User: Which surface of 4'-phosphopantetheinyl transferase from Rhizomicrobium does this minibinder cover?

Target: MPQVYTVDLAGLEYATPGWLGLLDKVERARADRFFKARDRLAFIAAHTLKRVALAQALPGRDAKALQFDVDPYGKPFLAEQDRVPFSLSHTNGLVALALSSQTDLGVDVEALGSPIPHKDAMRSILSAAESAALTYAADLENTFLVLWTAKEAVAKAEGKGFSLQFSEIEVHHDHAQGLSLRWKLWWSRPTPGHILALAWDEREGAVDMRALRGDELTAWVECQGEGVGHRMA

Starting binder: MTFEELKKSDFTDEELIERVRDPSNTPELRENIRREMRRRAEEALAIDPDNADAKAFEMISAVAYIEQEVLA

Reply: It covers the target's helical face around A133, Y136, T143 and V146, bordered by H172, H173, W187 and R189, mainly using its fourth helix. All structures and binding outcomes here are computed predictions, not measurements. Residues mentioned with numbers above 100 are the target's; the rest are the binder's.

User: If we make I17A/R21L/R38N/A62S, do we lose affinity?

Reply: Yes, predicted affinity falls. S62 gains a hydrogen bond to the H173 backbone, but A17 lets go of Y136, L21 cannot hydrogen-bond to its backbone, and N38 only grazes H173. Those losses may outweigh the gain.

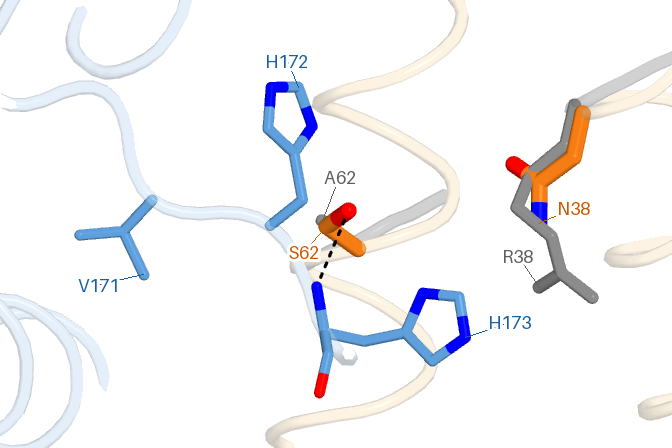
A62S and R38N near V171, H172 and H173, with old side chains gray, new ones orange and target residues blue. These views use one predicted model apiece and draw its polar contacts as dashes; the text counts only contacts that most of the models share.

User: Would R38V/K55R/Y65E/L71F outcompete the baseline, our best design so far?

Reply: No, it is predicted to lose badly. V38 leaves H173, E65 gives up W187, and F71 reaches L112 but loses the backbone hydrogen bond to R189. The blame cannot be separated.

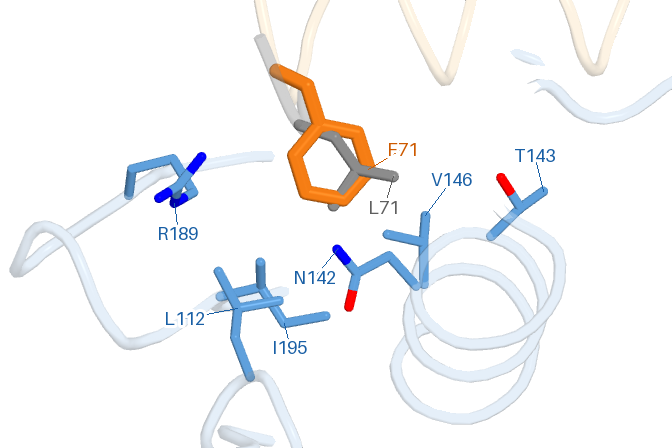
L71F amid L112, N142, V146 and R189.

User: How does A56I affect the thermodynamic favourability of binding?

Reply: It goes up in the prediction. Alanine only brushes the target, whereas isoleucine rests against A129 and A132. Covering these small nonpolar residues probably explains the gain, despite a lost hydrogen bond between E67 and T143. A56I enters the baseline.

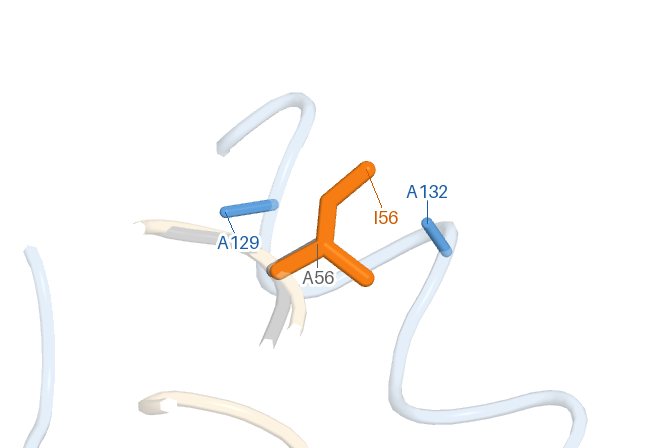
A56I beside A129 and A132.

User: True or false: I17R/R21K/K55R/E58Q would outperform the baseline.

Reply: False, the prediction is roughly a tie. R55 forms a salt bridge with E170 and R17 keeps contact with Y136, but K21 loses the hydrogen bond to its backbone. These may cancel out, and the baseline stays.

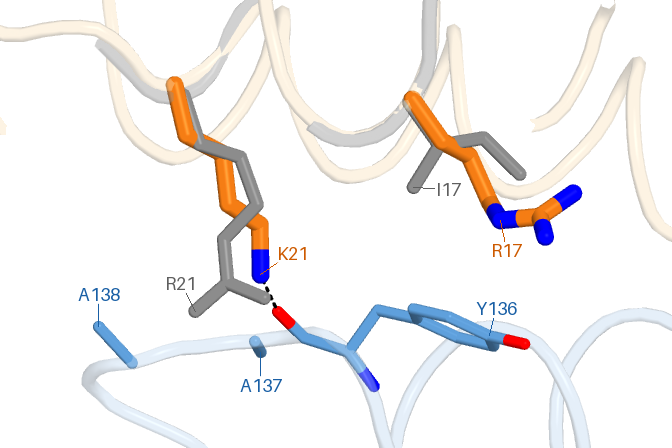
R21K and I17R near Y136, A137 and A138.

User: Does A62V/E67L/L71M/A72P cost us affinity?

Reply: Yes, it is expected to. M71 touches more of the target but loses the backbone bond to R189, and leucine at 67 cannot make glutamate's hydrogen bonds to the A138 and D139 backbone. Extra nonpolar contact seems not to compensate.

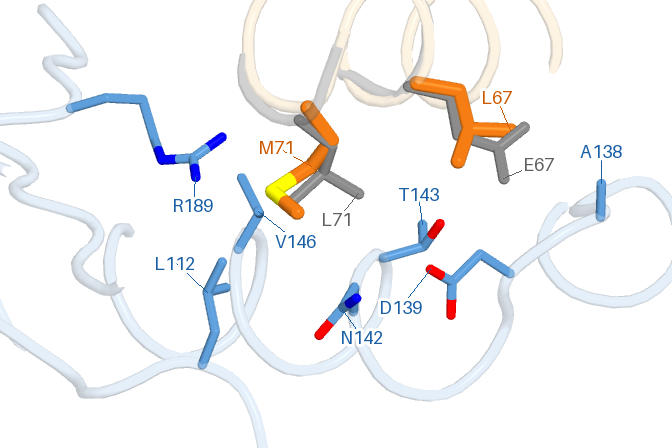
L71M and E67L near L112, A138, D139 and R189.

User: Would R38E/K55R/M59N/E67Q win out over the baseline?

Reply: No, it would plausibly lose, going by the prediction. E38 hydrogen-bonds to H173, R55 pairs with E170, and Q67 preserves the backbone bonds. However, the shorter, polar N59 gives up A133, E170 and V171, a possible cause of the decline.

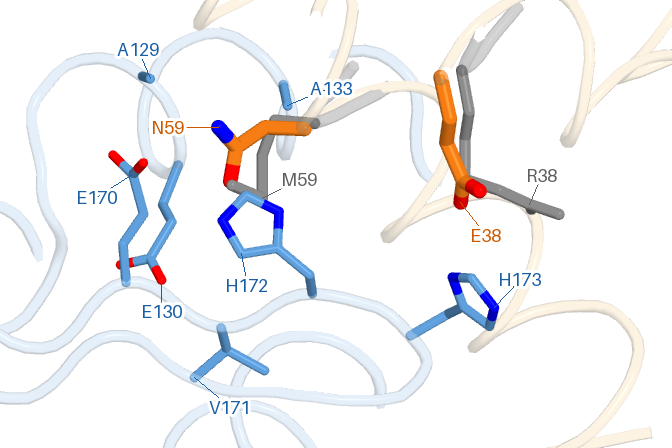
M59N and R38E near A129, E130, A133 and H173.

User: How favourable is binding with K55R/I56A/I60D/A62I?

Reply: Computed favourability drops sharply. The candidate undoes the helpful I56, and D60 loses A133 while putting a charge where isoleucine covered nonpolar surface. Both could contribute. I62 still contacts H172.

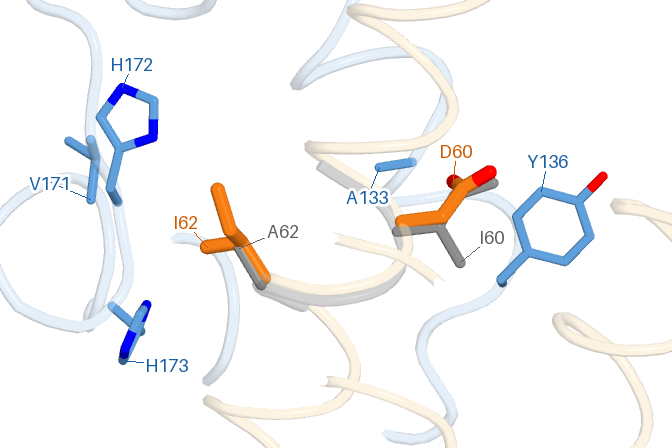
A62I and I60D near A133, Y136 and H172.

User: True or false: R21H/I56L/E58K/I66N would bind better than the baseline.

Reply: False, it is predicted to do far worse. The binder adopts a different pose, with H21 against P117 and L56 against W148. N66 has no lasting contact, so losing isoleucine's hold on T143, V146 and L147 may be involved.

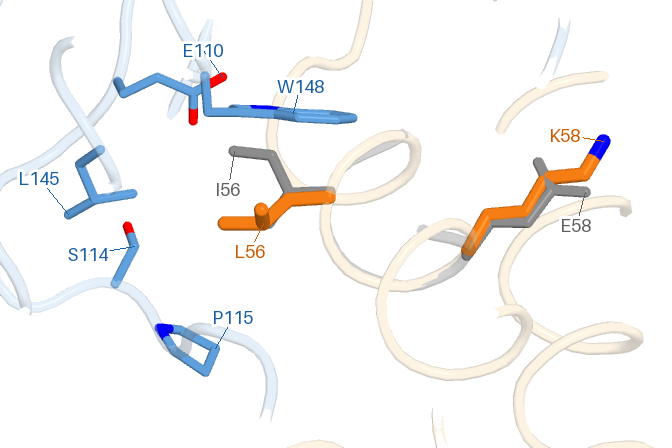
I56L and E58K near S114, P115 and W148, with the old binder laid onto the new pose.

User: If we make L71Y, do we lose affinity?

Reply: Yes, modelled affinity falls. Tyrosine adds hydrogen bonds to T143 and the D139 backbone and reaches L112, while V70 loses its backbone bond to R189. The ring may nudge the helix end out of place, but the contacts do not clearly explain the result.

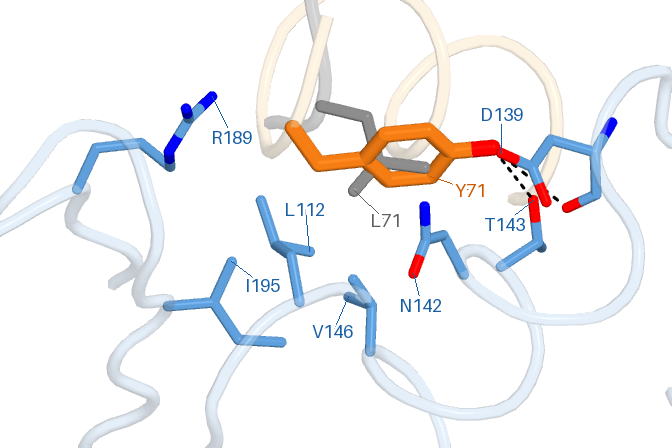
L71Y among L112, D139, T143 and R189.

User: Would Y65L outcompete the baseline?

Reply: No, it is expected to lose by a wide margin. Leucine keeps H173 but misses W187, as glutamate did here. Tyrosine's long aromatic side chain probably matters because it spans both target rings.

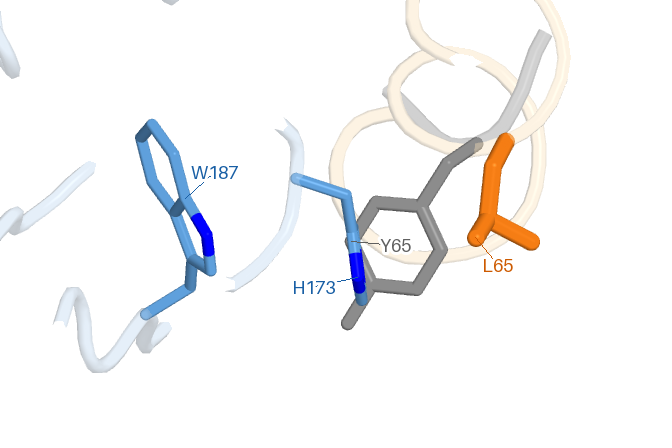
Y65L beside H173 and W187.

User: How does R21F/V63G/E67Y/L71N affect the favourability of binding?

Reply: It goes down steeply in the prediction, and the binder cannot be placed reliably. Glycine removes the side chain that met A133, A137 and T143 and tends to destabilize helices, while the E67 and L71 side chains are also replaced. Any of these could be responsible.

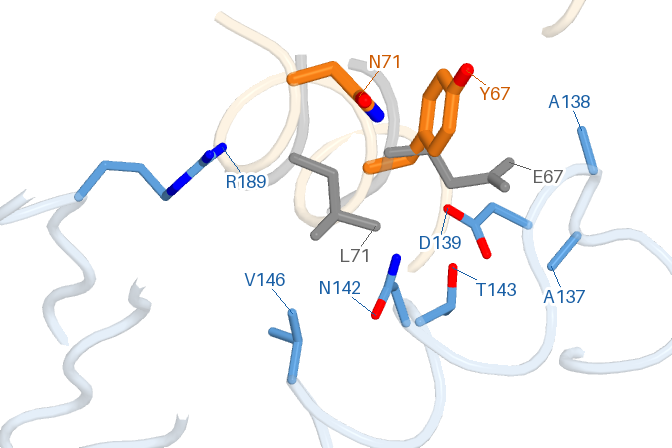
E67Y and L71N near A138, D139 and V146, with the variant laid onto the earlier design's pose.

User: True or false: E58L would outperform the baseline.

Reply: False, the two are predicted to be about level. Leucine leans on H172, which glutamate only skims, but this peripheral contact apparently adds little. E58 stays.

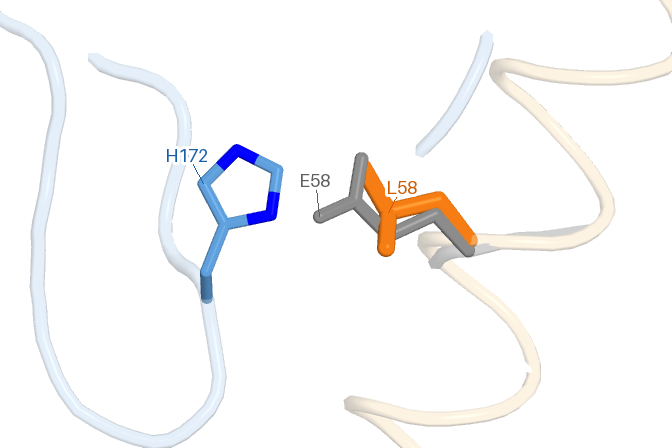
E58L beside H172.

User: Do we give up affinity with I66T?

Reply: Yes, predicted affinity falls a long way. Threonine keeps T143 and V146 but no longer reaches L147. A shorter side chain bearing a hydroxyl probably suits this largely hydrophobic patch poorly.

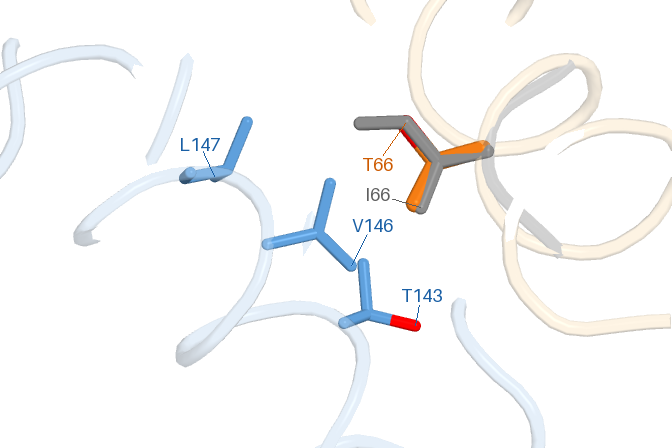
I66T against T143, V146 and L147.

User: Would E58M/V63L/I66V/E67V outcompete the baseline?

Reply: No, it is predicted to lose heavily, with no dependable binding arrangement. Valine shortens position 66 and removes the side-chain hydrogen bonds at 67, while leucine reshapes 63. These are suspects only, as the new contacts are unknown.

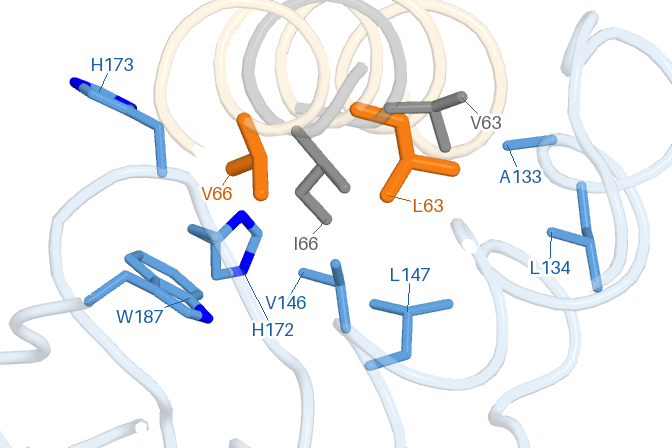
V63L and I66V near A133, L134, V146 and L147.

User: What does E31A do to the favourability of binding?

Reply: Computed favourability is essentially unaffected. Position 31, in the third helix, makes no lasting target contact with either side chain, which probably explains the indifference. The baseline keeps E31.

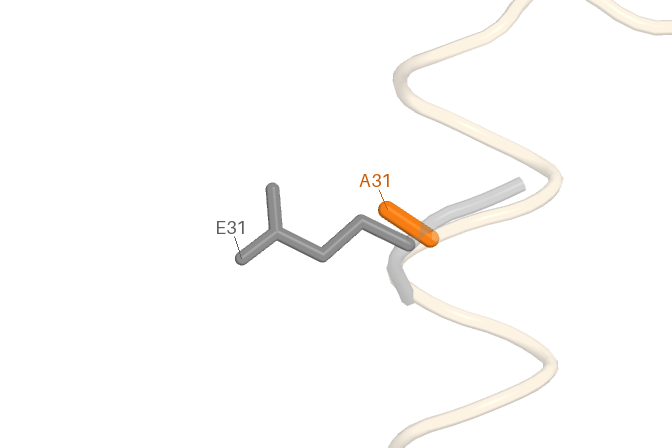
E31A, with no target residue close enough to draw.

User: True or false: R21M/T26S/E42R/A62L would outperform the baseline.

Reply: True, according to the prediction. L62 lies across V171, H172 and H173, where alanine met only H172. M21 loses the Y136 backbone bond, R42 grazes H172, and S26 stays off the target. Leucine's reach is a plausible explanation, since valine and isoleucine here met only H172, but it is never tested alone. All four substitutions enter the baseline.

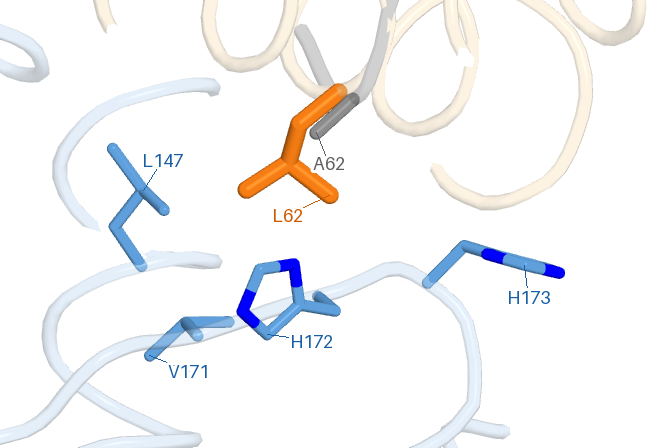
A62L beside L147, V171, H172 and H173.

User: If we make V63I, do we lose affinity?

Reply: No, predicted affinity is kept. Isoleucine retains A133, A137 and T143 and adds L134. The site seems to accommodate the extra carbon without rewarding it, so V63 stays.

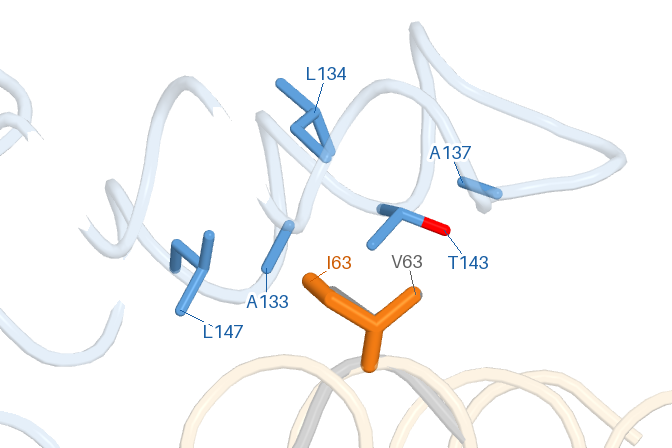
V63I among A133, L134, A137 and T143.

User: Which design comes out best, and what does this target want?

Reply: The best carries R21M/T26S/E42R/A56I/A62L. It is predicted to bind far better than the start, with a confidently modelled interface.

Final binder: MTFEELKKSDFTDEELIERVMDPSNSPELRENIRREMRRRAREALAIDPDNADAKIFEMISLVAYIEQEVLA

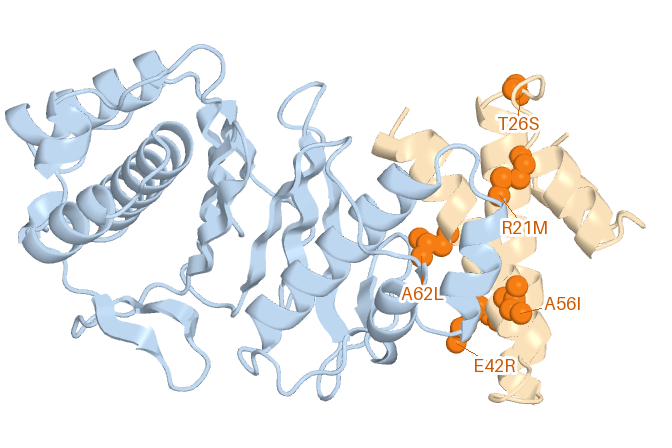
The final complex, with the target pale blue, the binder pale orange and side chains that differ from the start as orange spheres.

The predictions favor a mostly hydrophobic face on the fourth helix. The clearest preferences are isoleucine at 56 over A129 and A132, tyrosine at 65 spanning H173 and W187, and isoleucine at 66 reaching L147. Position 63 accepts valine or isoleucine, and leucine suits 71 better than tyrosine.

Less certainly, they favor M59 and I60 on the helix around A133, L62 beside H172, and a polar residue such as E67 bonding to the A138 and D139 backbone. V70 and L71 hold the far end through backbone bonds to R189, while positions 31 and 58 seem tolerant.

The predictions argue against shortening 65 or 66, putting polar side chains on the nonpolar patches, or counting on extra hydrogen bonds to raise predicted affinity.